Heavy-chain and light-chain substitutions in an antibody Fv against a LytR/AlgR family response regulator

The surface this antibody covered was a mostly polar stretch of a bacterial protein, built from strands, the loops beside them and the start of a helix. The target was a LytR/AlgR family response regulator transcription factor from unclassified Flavihumibacter, and the sequence here may be only one domain of it. Every structure and every binding outcome below was computed; nothing was measured.

Target sequence: MQLHELYIRNNNRRYRVALEDILLVESSNNYCRIHTTAKKSHLVRRPLEDLADKLPAEAFIRIHKSYIIGRSHIQFFEGYNVQVNDKRLPIGRAYYNELMKSMVVF

Starting antibody, heavy-chain and light-chain variable domains: VH: EVQLLESGPELVRLGASVKVSCKASGYTFTDYLMYWVKQSHGKSLEWIGYILPENGDTSYNQKFKGKATLTVDKSSSTAFMHLNSLTSEDSAVYYCAREKISFDGPSYTDYWGQGTSVTVSS VL: DIVMTQAAPSVPVTPGESVSISCRSSKSLLSDQGNNDLYWFLQRPGQSPQLLIYRGSNRYSGVPDRFSGSGSGTAFTLRISKVEAEDVGVYYCMQDREDPFTFGGGTKLDVK

Predicted starting complex, target first:
Amino acid sequence: MQLHELYIRNNNRRYRVALEDILLVESSNNYCRIHTTAKKSHLVRRPLEDLADKLPAEAFIRIHKSYIIGRSHIQFFEGYNVQVNDKRLPIGRAYYNELMKSMVVF
Amino acid sequence: EVQLLESGPELVRLGASVKVSCKASGYTFTDYLMYWVKQSHGKSLEWIGYILPENGDTSYNQKFKGKATLTVDKSSSTAFMHLNSLTSEDSAVYYCAREKISFDGPSYTDYWGQGTSVTVSS
Amino acid sequence: DIVMTQAAPSVPVTPGESVSISCRSSKSLLSDQGNNDLYWFLQRPGQSPQLLIYRGSNRYSGVPDRFSGSGSGTAFTLRISKVEAEDVGVYYCMQDREDPFTFGGGTKLDVK
């Protein structure tokens, strides 16, 4: 099944967020902030695991216990960091080796 | 100096509605998520739901969907809980409580209102 | 829903003694981020709940050192060393791992 969007509840409405517009999901505690290309963010009270289970692996990759990033927005990897748009994000120790092995490098 | 001041006790009739308020002071209202919790006499605590004051986003315990409606007024730093179609099972003390929305440190529920007693009479 | 169980509804204690209060969850409270989403609250008579322990073992600011939390996964303990008269009240565990958030049934500390 090809997922194209998320819906975020706000009162009696469900706001559409296109998956291609999601730069990254940042998590702390049981909060997630979904950052989009329009310089908007959406705060949801959900653990990152819930979003990780819903987001398609062909479009998103978990790089840290606190970060999932949109693959189409990755600019470069450098050391233990990745550049996504104007943000430099750490790659977690538990995620580094799997991530490096998954890349096609020339 | 942080304070959550709830509205006073309510004696209401069966089938009526009640609106409980929780006025926040001493902190930035939109930096904290607001919880509502029910405590029936001699019983444990039940989570009703929460509201995110910045945008009004809510989440409800399924048990309270249709019973409780959470709203905020940012200009007065006040959270509200509306209970409809009251029955004797709705008689309880209702608390508001805040949780810090934090990405730089731990998050927890650190301050509670004094509680609002709601008594439903036939 | 995650069921939180406090098997002892009441524990008598003499001031100066130590006591442990147990809490079990029907599902692991350990997150992918390595935190236990378990909290301890005290409700003194006639008062609203107050936070003692967050994330399983961390004391909230101003909570005396005689309170300590331990455990992981599905089994948790609140220990109170050298109990004082003002420790009287009902102790609740709570989880925020999954919605709905749920509380244990409470354990009353009966200080003689």
């Amino acid at each position: 099944m090809q997922l194209h969007e998320l819906y975020i509840r706000n009162n009696n409405r469900r706001y559409r967020v296109a998956l291609e517009d999601i730069l990254l999901v940042e998590s702390s505690n049981n909060y997630c902030r979904i950052h989009t290309t329009a310089k908007k963010s959406h705060l949801v009270r959900r653990p990152l695991e819930d979003l990780a289970d819903k987001l398609p692996a062909e479009a998103f990759i978990r790089i840290h216990k606190s970060y999932i990033i949109g693959r189409s927005h990755i600019q470069f990897f450098e050391g233990y960091n990745v550049q996504v748009n104007d943000k430099r994000l750490p790659i977690g120790r538990a995620y580094y080796n799997e991530l490096m092995k998954s890349m096609v490098v020339f | 100096e942080v304070q959550l001041l709830e509205s006073g006790p309510e004696l209401v009739r069966l089938g009526a509605s009640v609106k409980v308020s929780c006025k926040a002071s001493g902190y930035t209202f939109t930096d904290y998520l607001m919880y509502w919790v029910k405590q029936s006499h001699g019983k444990s605590l039940e989570w009703i739901g929460y509201i995110l004051p910045e945008n009004g986003d809510t989440s409800y315990n399924q048990k309270f969907k249709g019973k409780a409606t959470l709203t905020v007024d940012k200009s007065s730093s006040t959270a509200f809980m509306h209970l409809n179609s009251l029955t004797s099972e709705d008689s309880a003390v209702y608390y508001c409580a805040r949780e810090k929305i934090s990405f730089d440190g731990p998050s927890y529920t650190d301050y509670w209102g004094q509680g609002t007693s709601v008594t439903v009479s036939s | 829903d995650i069921v939180m169980t406090q098997a002892a509804p009441s524990v008598p204690v003499t001031p100066g003694e130590s006591v442990s209060i147990s809490c079990r969850s029907s599902k692991s409270l350990l997150s992918d981020q390595g935190n236990n989403d378990l909290y301890w609250f005290l409700q003194r008579p006639g008062q609203s709940p107050q936070l003692l322990i967050y994330r399983g073992s961390n004391r909230y600011s101003g909570v005396p050192d005689r309170f300590s939390g331990s455990g992981s996964g599905t089994a948790f303990t609140l220990r109170i060393s050298k109990v004082e008269a003002e420790d009287v009240g009902v102790y609740y565990c709570m989880q925020d791992r999954e919605d709905p958030f749920t509380f244990g049934g409470g354990t009353k500390l009966d200080v003689k």

Residue numbers run sequentially along each chain as shown, so they won't match the usual antibody numbering schemes.

In the starting model, the target offered a greasy-to-aromatic strip around Tyr31, Cys32 and Leu43, with Arg45 next to it. Heavy-chain Phe103 lay across that strip, helped by heavy-chain Ile101, Leu33 and Leu52. Heavy-chain Glu99 paired with target Arg45. The light chain worked the polar side: its Asp32 paired with target Arg62, its Arg97 with target Glu49, and its Asp37 hydrogen-bonded to target Asn30. Each candidate below was built on the best design so far.

The first candidate put asparagine in place of light-chain Ser31. Versus the starting design, it was predicted to bind much worse. Ser31 sits in the first light-chain loop and made only slight contact with target Glu49. The model gave no trustworthy placement for the new asparagine, so the contacts don't explain the size of the drop. The starting design stayed the best so far.

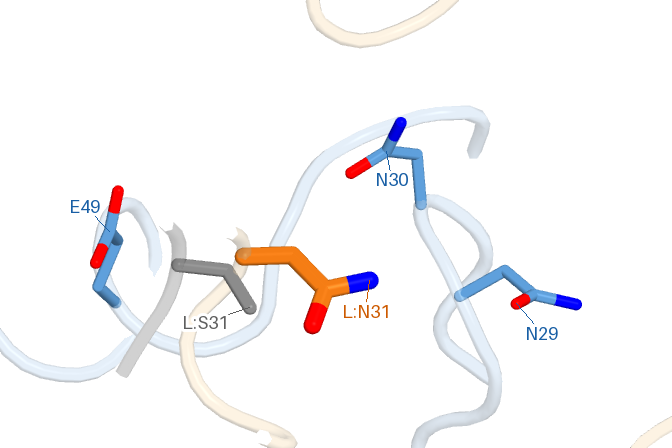
Asparagine (orange) in place of light-chain Ser31 (gray), with target residues Asn29, Asn30 and Glu49 in blue. Each close-up shows one of several predicted models, with close polar atoms joined by dashes; the description keeps to bonds found in a majority of the models.

The next candidate carried two heavy-chain substitutions: tyrosine in place of Leu33 and tryptophan in place of Phe103. With both made, the complex was predicted to form far less readily. Leu33 had rested on target Tyr31 and Arg45, while Phe103 had covered a run of target residues from Glu26 to Arg33, plus Leu43. Neither replacement could be placed reliably. Both new side chains are bulkier, so crowding is a reasonable guess, but the pair was tested together and the blame can't be divided. The starting design was kept.

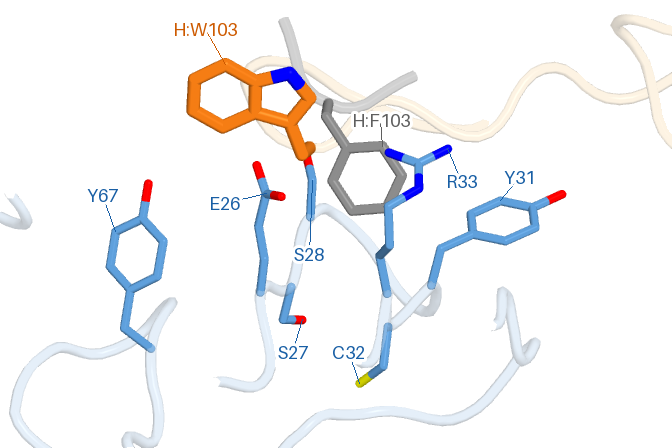
Tryptophan in place of heavy-chain Phe103, laid onto the earlier design's pose, near target residues Glu26, Tyr31, Cys32 and Arg33.

Then came aspartate in place of heavy-chain Asn55, for which the predicted binding verdict was unfavorable. Asn55 is in the second heavy-chain loop, where it lightly brushed target Asn10 and Asn11. The model offered no dependable position for the aspartate. The two side chains are nearly the same size, so the added negative charge is the likelier problem, though that is only an inference. This candidate was not carried forward either.

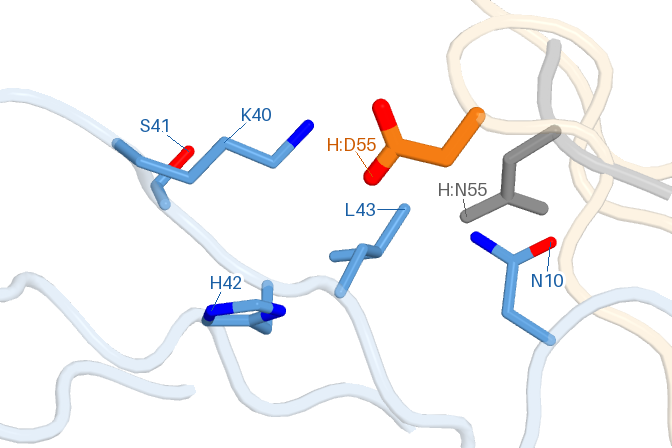
Aspartate in place of heavy-chain Asn55, near target residues Asn10, Lys40, Ser41, His42 and Leu43.

The following candidate had tryptophan in place of light-chain Phe101. With it in place, predicted binding rose sharply. Phe101, in the third light-chain loop, had packed against target Arg45, and Trp101 packed against the same residue. Elsewhere, the backbone of heavy-chain Asn55 picked up a hydrogen bond to target Asn11. Two other hydrogen bonds went missing: one from the heavy-chain Tyr50 side chain to the backbone of target Arg45, and one from the backbone of light-chain Asp96 to target Asn30. The gain probably came from tryptophan's larger aromatic face against the long arginine side chain. This became the best design so far.

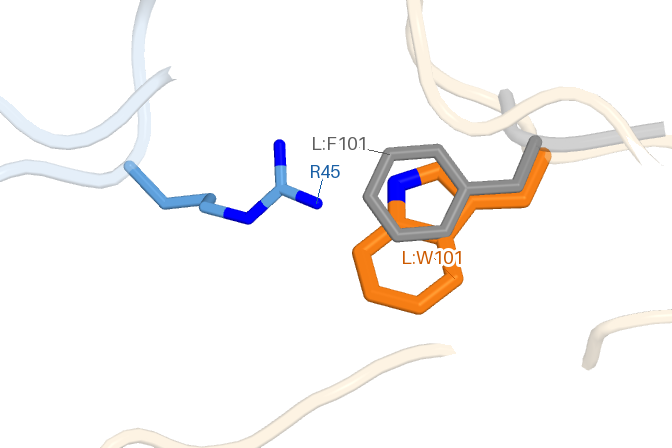
Tryptophan in place of light-chain Phe101, beside target Arg45.

With Trp101 carried forward, the next candidate tried valine in place of heavy-chain Leu33. It was predicted to underperform the best design so far by a wide margin. Leu33 had touched both target Tyr31 and target Arg45; Val33 kept only Tyr31. The backbone of light-chain Asp96 regained its hydrogen bond to target Asn30, but that evidently didn't compensate. Valine is shorter than leucine, which likely left the arginine side uncovered. Leu33 stayed.

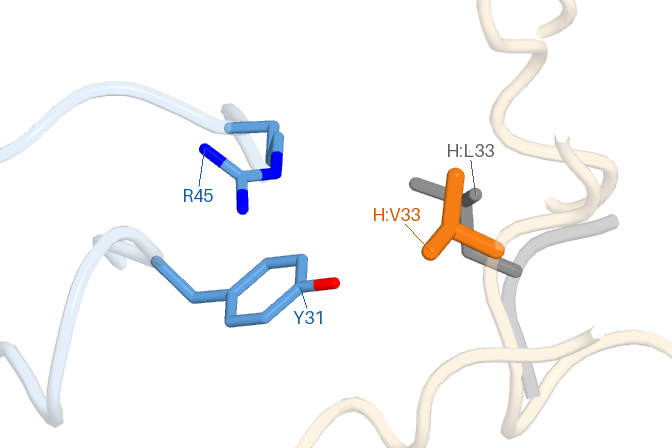
Valine in place of heavy-chain Leu33, near target residues Tyr31 and Arg45.

Another paired candidate put asparagine in place of heavy-chain Asp104 and asparagine in place of light-chain Ser31. Versus the best design so far, it was predicted to bind better. This was the same light-chain substitution that had done badly alone on the starting design, so its effect seems to depend on its surroundings. The contacts don't account for the improvement: position 104 had no steady target contact before or after, and Asn31 had none where Ser31 had barely reached target Glu49. Neither substitution can be credited separately. Both were carried forward.

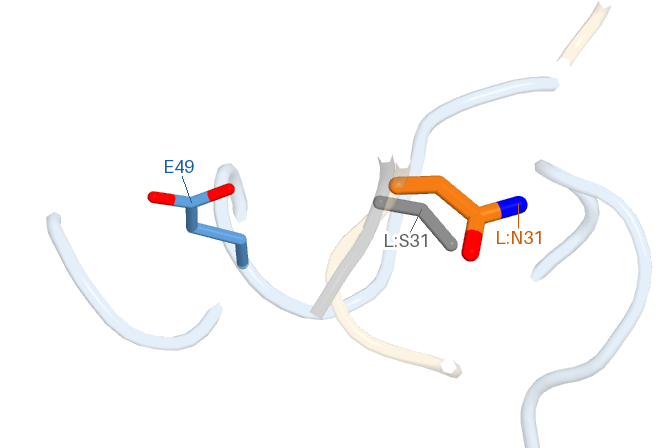
Asparagine in place of light-chain Ser31, near target Glu49.

Next came serine in place of heavy-chain Gly105 together with aspartate in place of light-chain Gln33. The complex was predicted to form less readily. Ser105 kept the backbone hydrogen bond to target Asn29 that Gly105 had made. At light-chain position 33, the side chain switched its hydrogen bond from the backbone of target Lys65 to the backbone of target Asn29. Light-chain Asp32 also lost its salt bridge with target Arg62 and its packing on target Glu49, and heavy-chain Glu54 lost its packing on target Leu43. Aspartate is shorter than glutamine, so it may simply not have reached Lys65. Neither substitution was tested alone, and neither was kept.

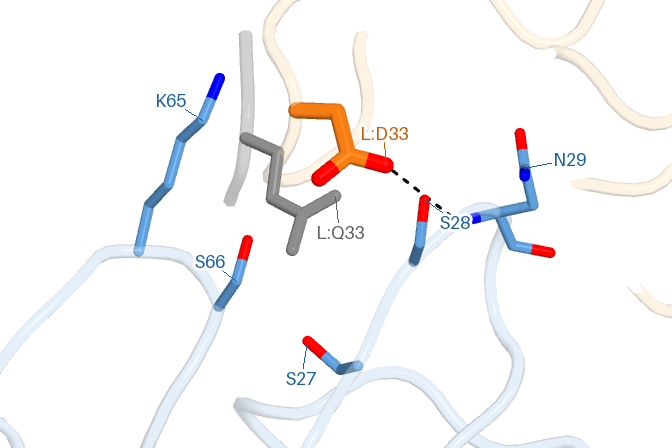
Aspartate in place of light-chain Gln33, near target residues Ser27, Ser28, Asn29, Lys65 and Ser66.

A triple candidate followed: proline in place of heavy-chain Gly105, isoleucine in place of heavy-chain Ser107 and lysine in place of light-chain Arg97. The predicted binding verdict was unfavorable. Gly105 and Ser107 had each made a backbone hydrogen bond to target Asn29, and both replacements ended up without steady contact. Arg97 had held a salt bridge with target Glu49, whereas Lys97 only grazed target Asn30. New hydrogen bonds appeared from light-chain Asn31 to target Asn29 and from light-chain Gln33 to target Ser27, without rescuing the design. Lysine is also positive, so charge alone apparently didn't preserve the Glu49 pairing. How much each substitution cost is unknown, and all three were dropped.

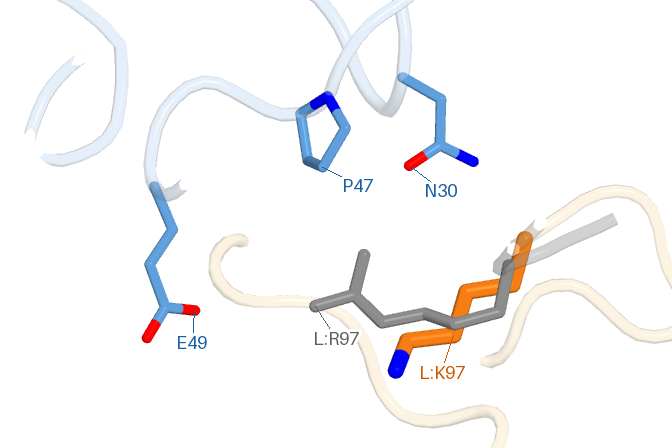
Lysine in place of light-chain Arg97, near target residues Asn30, Pro47 and Glu49.

With isoleucine in place of heavy-chain Tyr50, predicted binding fell sharply. Tyr50 had packed on target Arg45, and Ile50 still did. The visible damage was at its neighbors: heavy-chain Leu33 lost its contact with Arg45, and heavy-chain Glu99 lost both its hydrogen bond to target Tyr31 and its packing there. A few polar contacts were gained around target Ser28, Asn29 and Ser66. Isoleucine lacks tyrosine's aromatic ring, which probably helped keep this cluster in order. Tyr50 stayed.

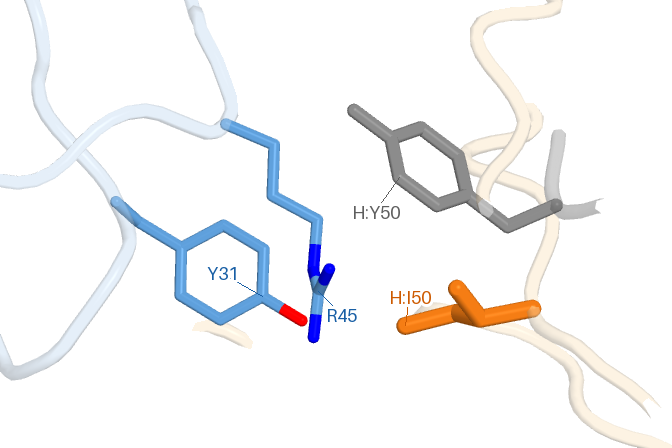
Isoleucine in place of heavy-chain Tyr50, near target residues Tyr31 and Arg45.

The candidate with aspartate in place of heavy-chain Gly56 was predicted to match the best design so far. Gly56 had barely met target Asn11, and Asp56 packed against it. A glycine has no side chain to offer, so the extra contact is unsurprising, but it brought no predicted benefit here. The substitution was not carried forward.

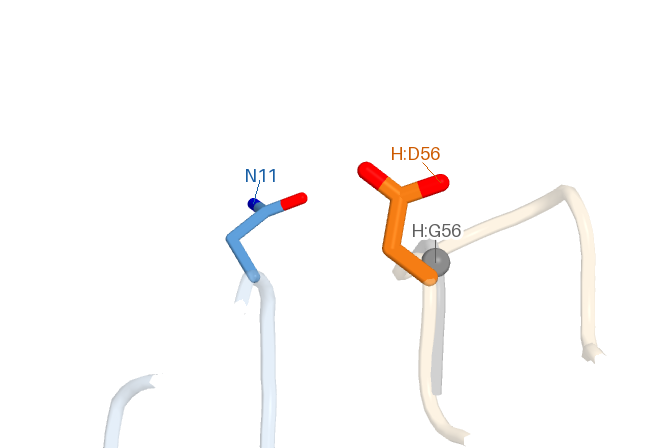
Aspartate in place of heavy-chain Gly56, beside target Asn11.

Two hydrophobic positions changed together next: valine in place of heavy-chain Ile101 and tyrosine in place of light-chain Trp101. Versus the best design so far, this candidate was predicted to bind much worse. Ile101 had packed on target Tyr31 and Leu43, and Trp101 on target Arg45. Neither new residue had a reliable placement. Both replacements are smaller, so lost coverage is plausible, but the two effects can't be separated. Ile101 and Trp101 both remained.

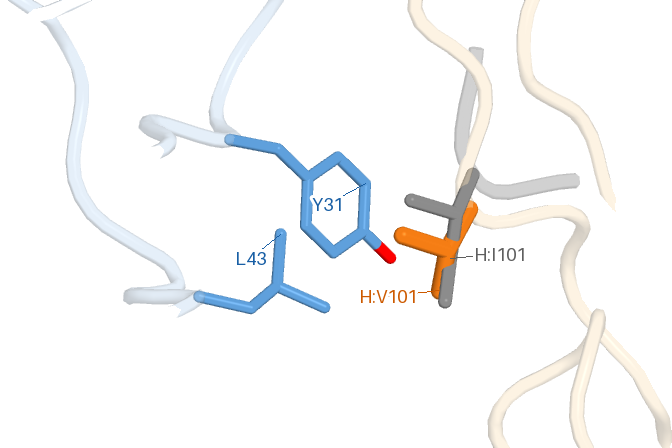
Valine in place of heavy-chain Ile101, near target residues Tyr31 and Leu43.

With asparagine in place of light-chain Asp37, the complex was predicted to form more readily. Asp37 had hydrogen-bonded to target Asn30; Asn37 did so with target Asn29 instead. Light-chain Asn31 also gained a hydrogen bond to Asn29, while the backbones of heavy-chain Ser102, Gly105 and Ser107 gave theirs up. Ser102 moved to target Ser28, and Ser107 now packed on target Tyr31. A neutral amide probably suits this asparagine-rich loop better than a negative charge. Asn37 was carried forward.

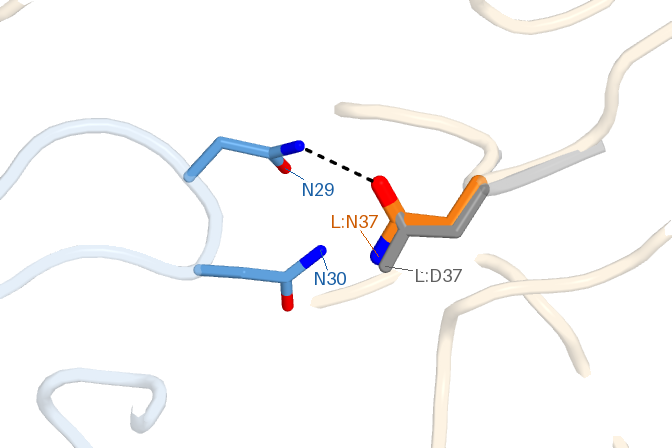
Asparagine in place of light-chain Asp37, near target residues Asn29 and Asn30.

The next candidate paired asparagine in place of heavy-chain Gly56 with phenylalanine in place of light-chain Asp32, and its predicted binding verdict was unfavorable. Asn56 gained a hydrogen bond to target Asn11 and packed on it. Phe32 packed on target Glu49 and Arg62 and kept a backbone hydrogen bond to Glu49, but the salt bridge between Asp32 and Arg62 was gone. Light-chain Asn31 and Asn35 also lost hydrogen bonds to target Asn29. An uncharged ring can't replace a charge pair, which may explain the loss, though the two substitutions were never separated. Both were dropped.

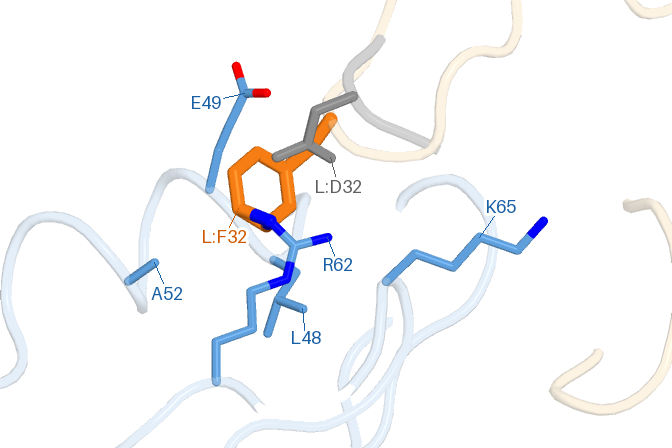
Phenylalanine in place of light-chain Asp32, near target residues Leu48, Glu49, Ala52, Arg62 and Lys65.

Three heavy-chain substitutions were then combined: aspartate in place of Gly56, alanine in place of Ser107 and serine in place of Thr109. With all three in place, predicted binding rose. The backbone of Asp56 hydrogen-bonded to target Asn11, and neighboring Asp57 gained packing on target Asn10 and a side-chain hydrogen bond to the backbone of Asn11. Ala107 lost the packing Ser107 had on target Tyr31, and position 109 had no steady contact either way. The visible gains clustered around position 56, yet Asp56 alone had been neutral on an earlier design, so the credit stays shared. All three were carried forward.

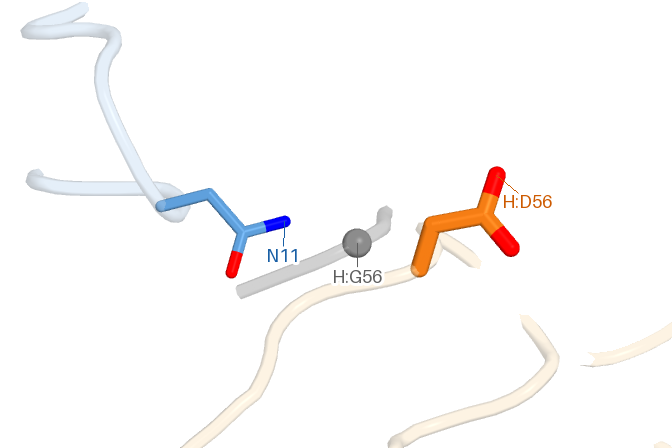
Aspartate in place of heavy-chain Gly56, beside target Asn11.

The candidate with methionine in place of heavy-chain Phe103 was predicted to fall far short of the best design so far. Met103 still packed on target Glu26, Ser27, Tyr31 and Cys32, but lost Arg33 and Leu43. Several contacts from heavy-chain residues 55 to 57 to target Asn10 and Asn11 disappeared too. Methionine is hydrophobic but has no aromatic ring, and that broad flat surface was probably what mattered. Phe103 stayed.

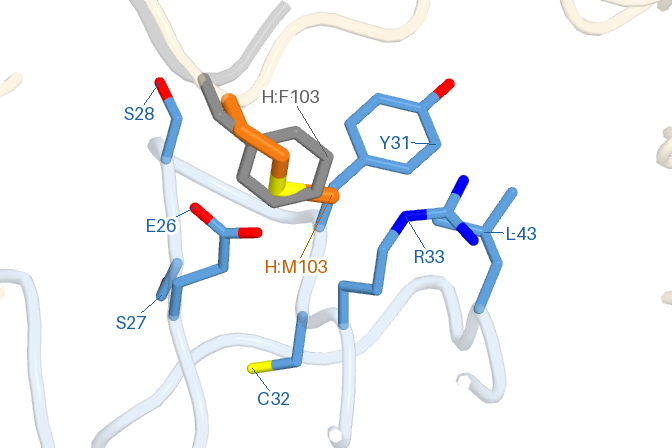
Methionine in place of heavy-chain Phe103, near target residues Glu26, Tyr31, Cys32, Arg33 and Leu43.

The overall best was therefore the design with heavy-chain Asp56, Asn104, Ala107 and Ser109 and light-chain Asn31, Asn37 and Trp101. It was predicted to bind far better than the starting antibody.

Final antibody, heavy-chain and light-chain variable domains: VH: EVQLLESGPELVRLGASVKVSCKASGYTFTDYLMYWVKQSHGKSLEWIGYILPENDDTSYNQKFKGKATLTVDKSSSTAFMHLNSLTSEDSAVYYCAREKISFNGPAYSDYWGQGTSVTVSS VL: DIVMTQAAPSVPVTPGESVSISCRSSKSLLNDQGNNNLYWFLQRPGQSPQLLIYRGSNRYSGVPDRFSGSGSGTAFTLRISKVEAEDVGVYYCMQDREDPWTFGGGTKLDVK

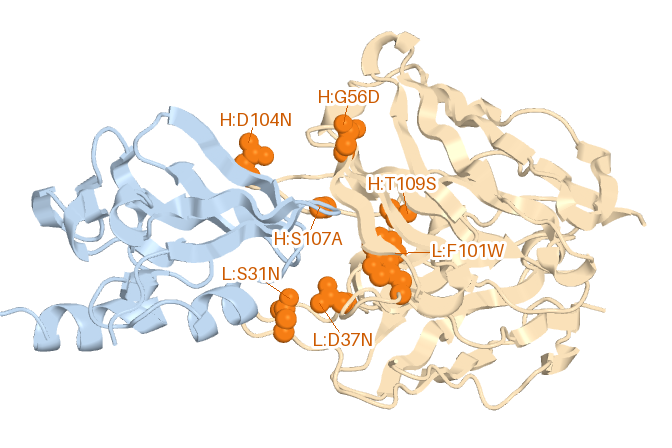
The whole final complex, with the target in pale blue, the antibody in pale orange and the side chains that differ from the start as orange spheres.

As for what this target wants, the predictions favored a heavy-chain hydrophobic core over target Tyr31, Leu43 and Arg45. Position 103 needed phenylalanine: methionine was much worse, and tryptophan failed in a pair. Position 33 favored leucine over shorter valine, and position 50 tyrosine over isoleucine. Keeping Ile101 looked prudent, though valine was only tried alongside another change. On the light chain, tryptophan at 101 was the clearest single gain, set against target Arg45.

Around that core, the predictions favored matched polar groups: light-chain Asn37 facing target Asn29 and Asn30, Asp32 for target Arg62, Arg97 for target Glu49, and Gln33 reaching toward target Lys65. The last three rest on combined trials, so hold them more loosely. Heavy-chain Asn55 was better left alone, while position 56 tolerated aspartate. What to avoid was trimming or swapping the core side chains, and giving up charge pairs for grease or for a merely similar charge.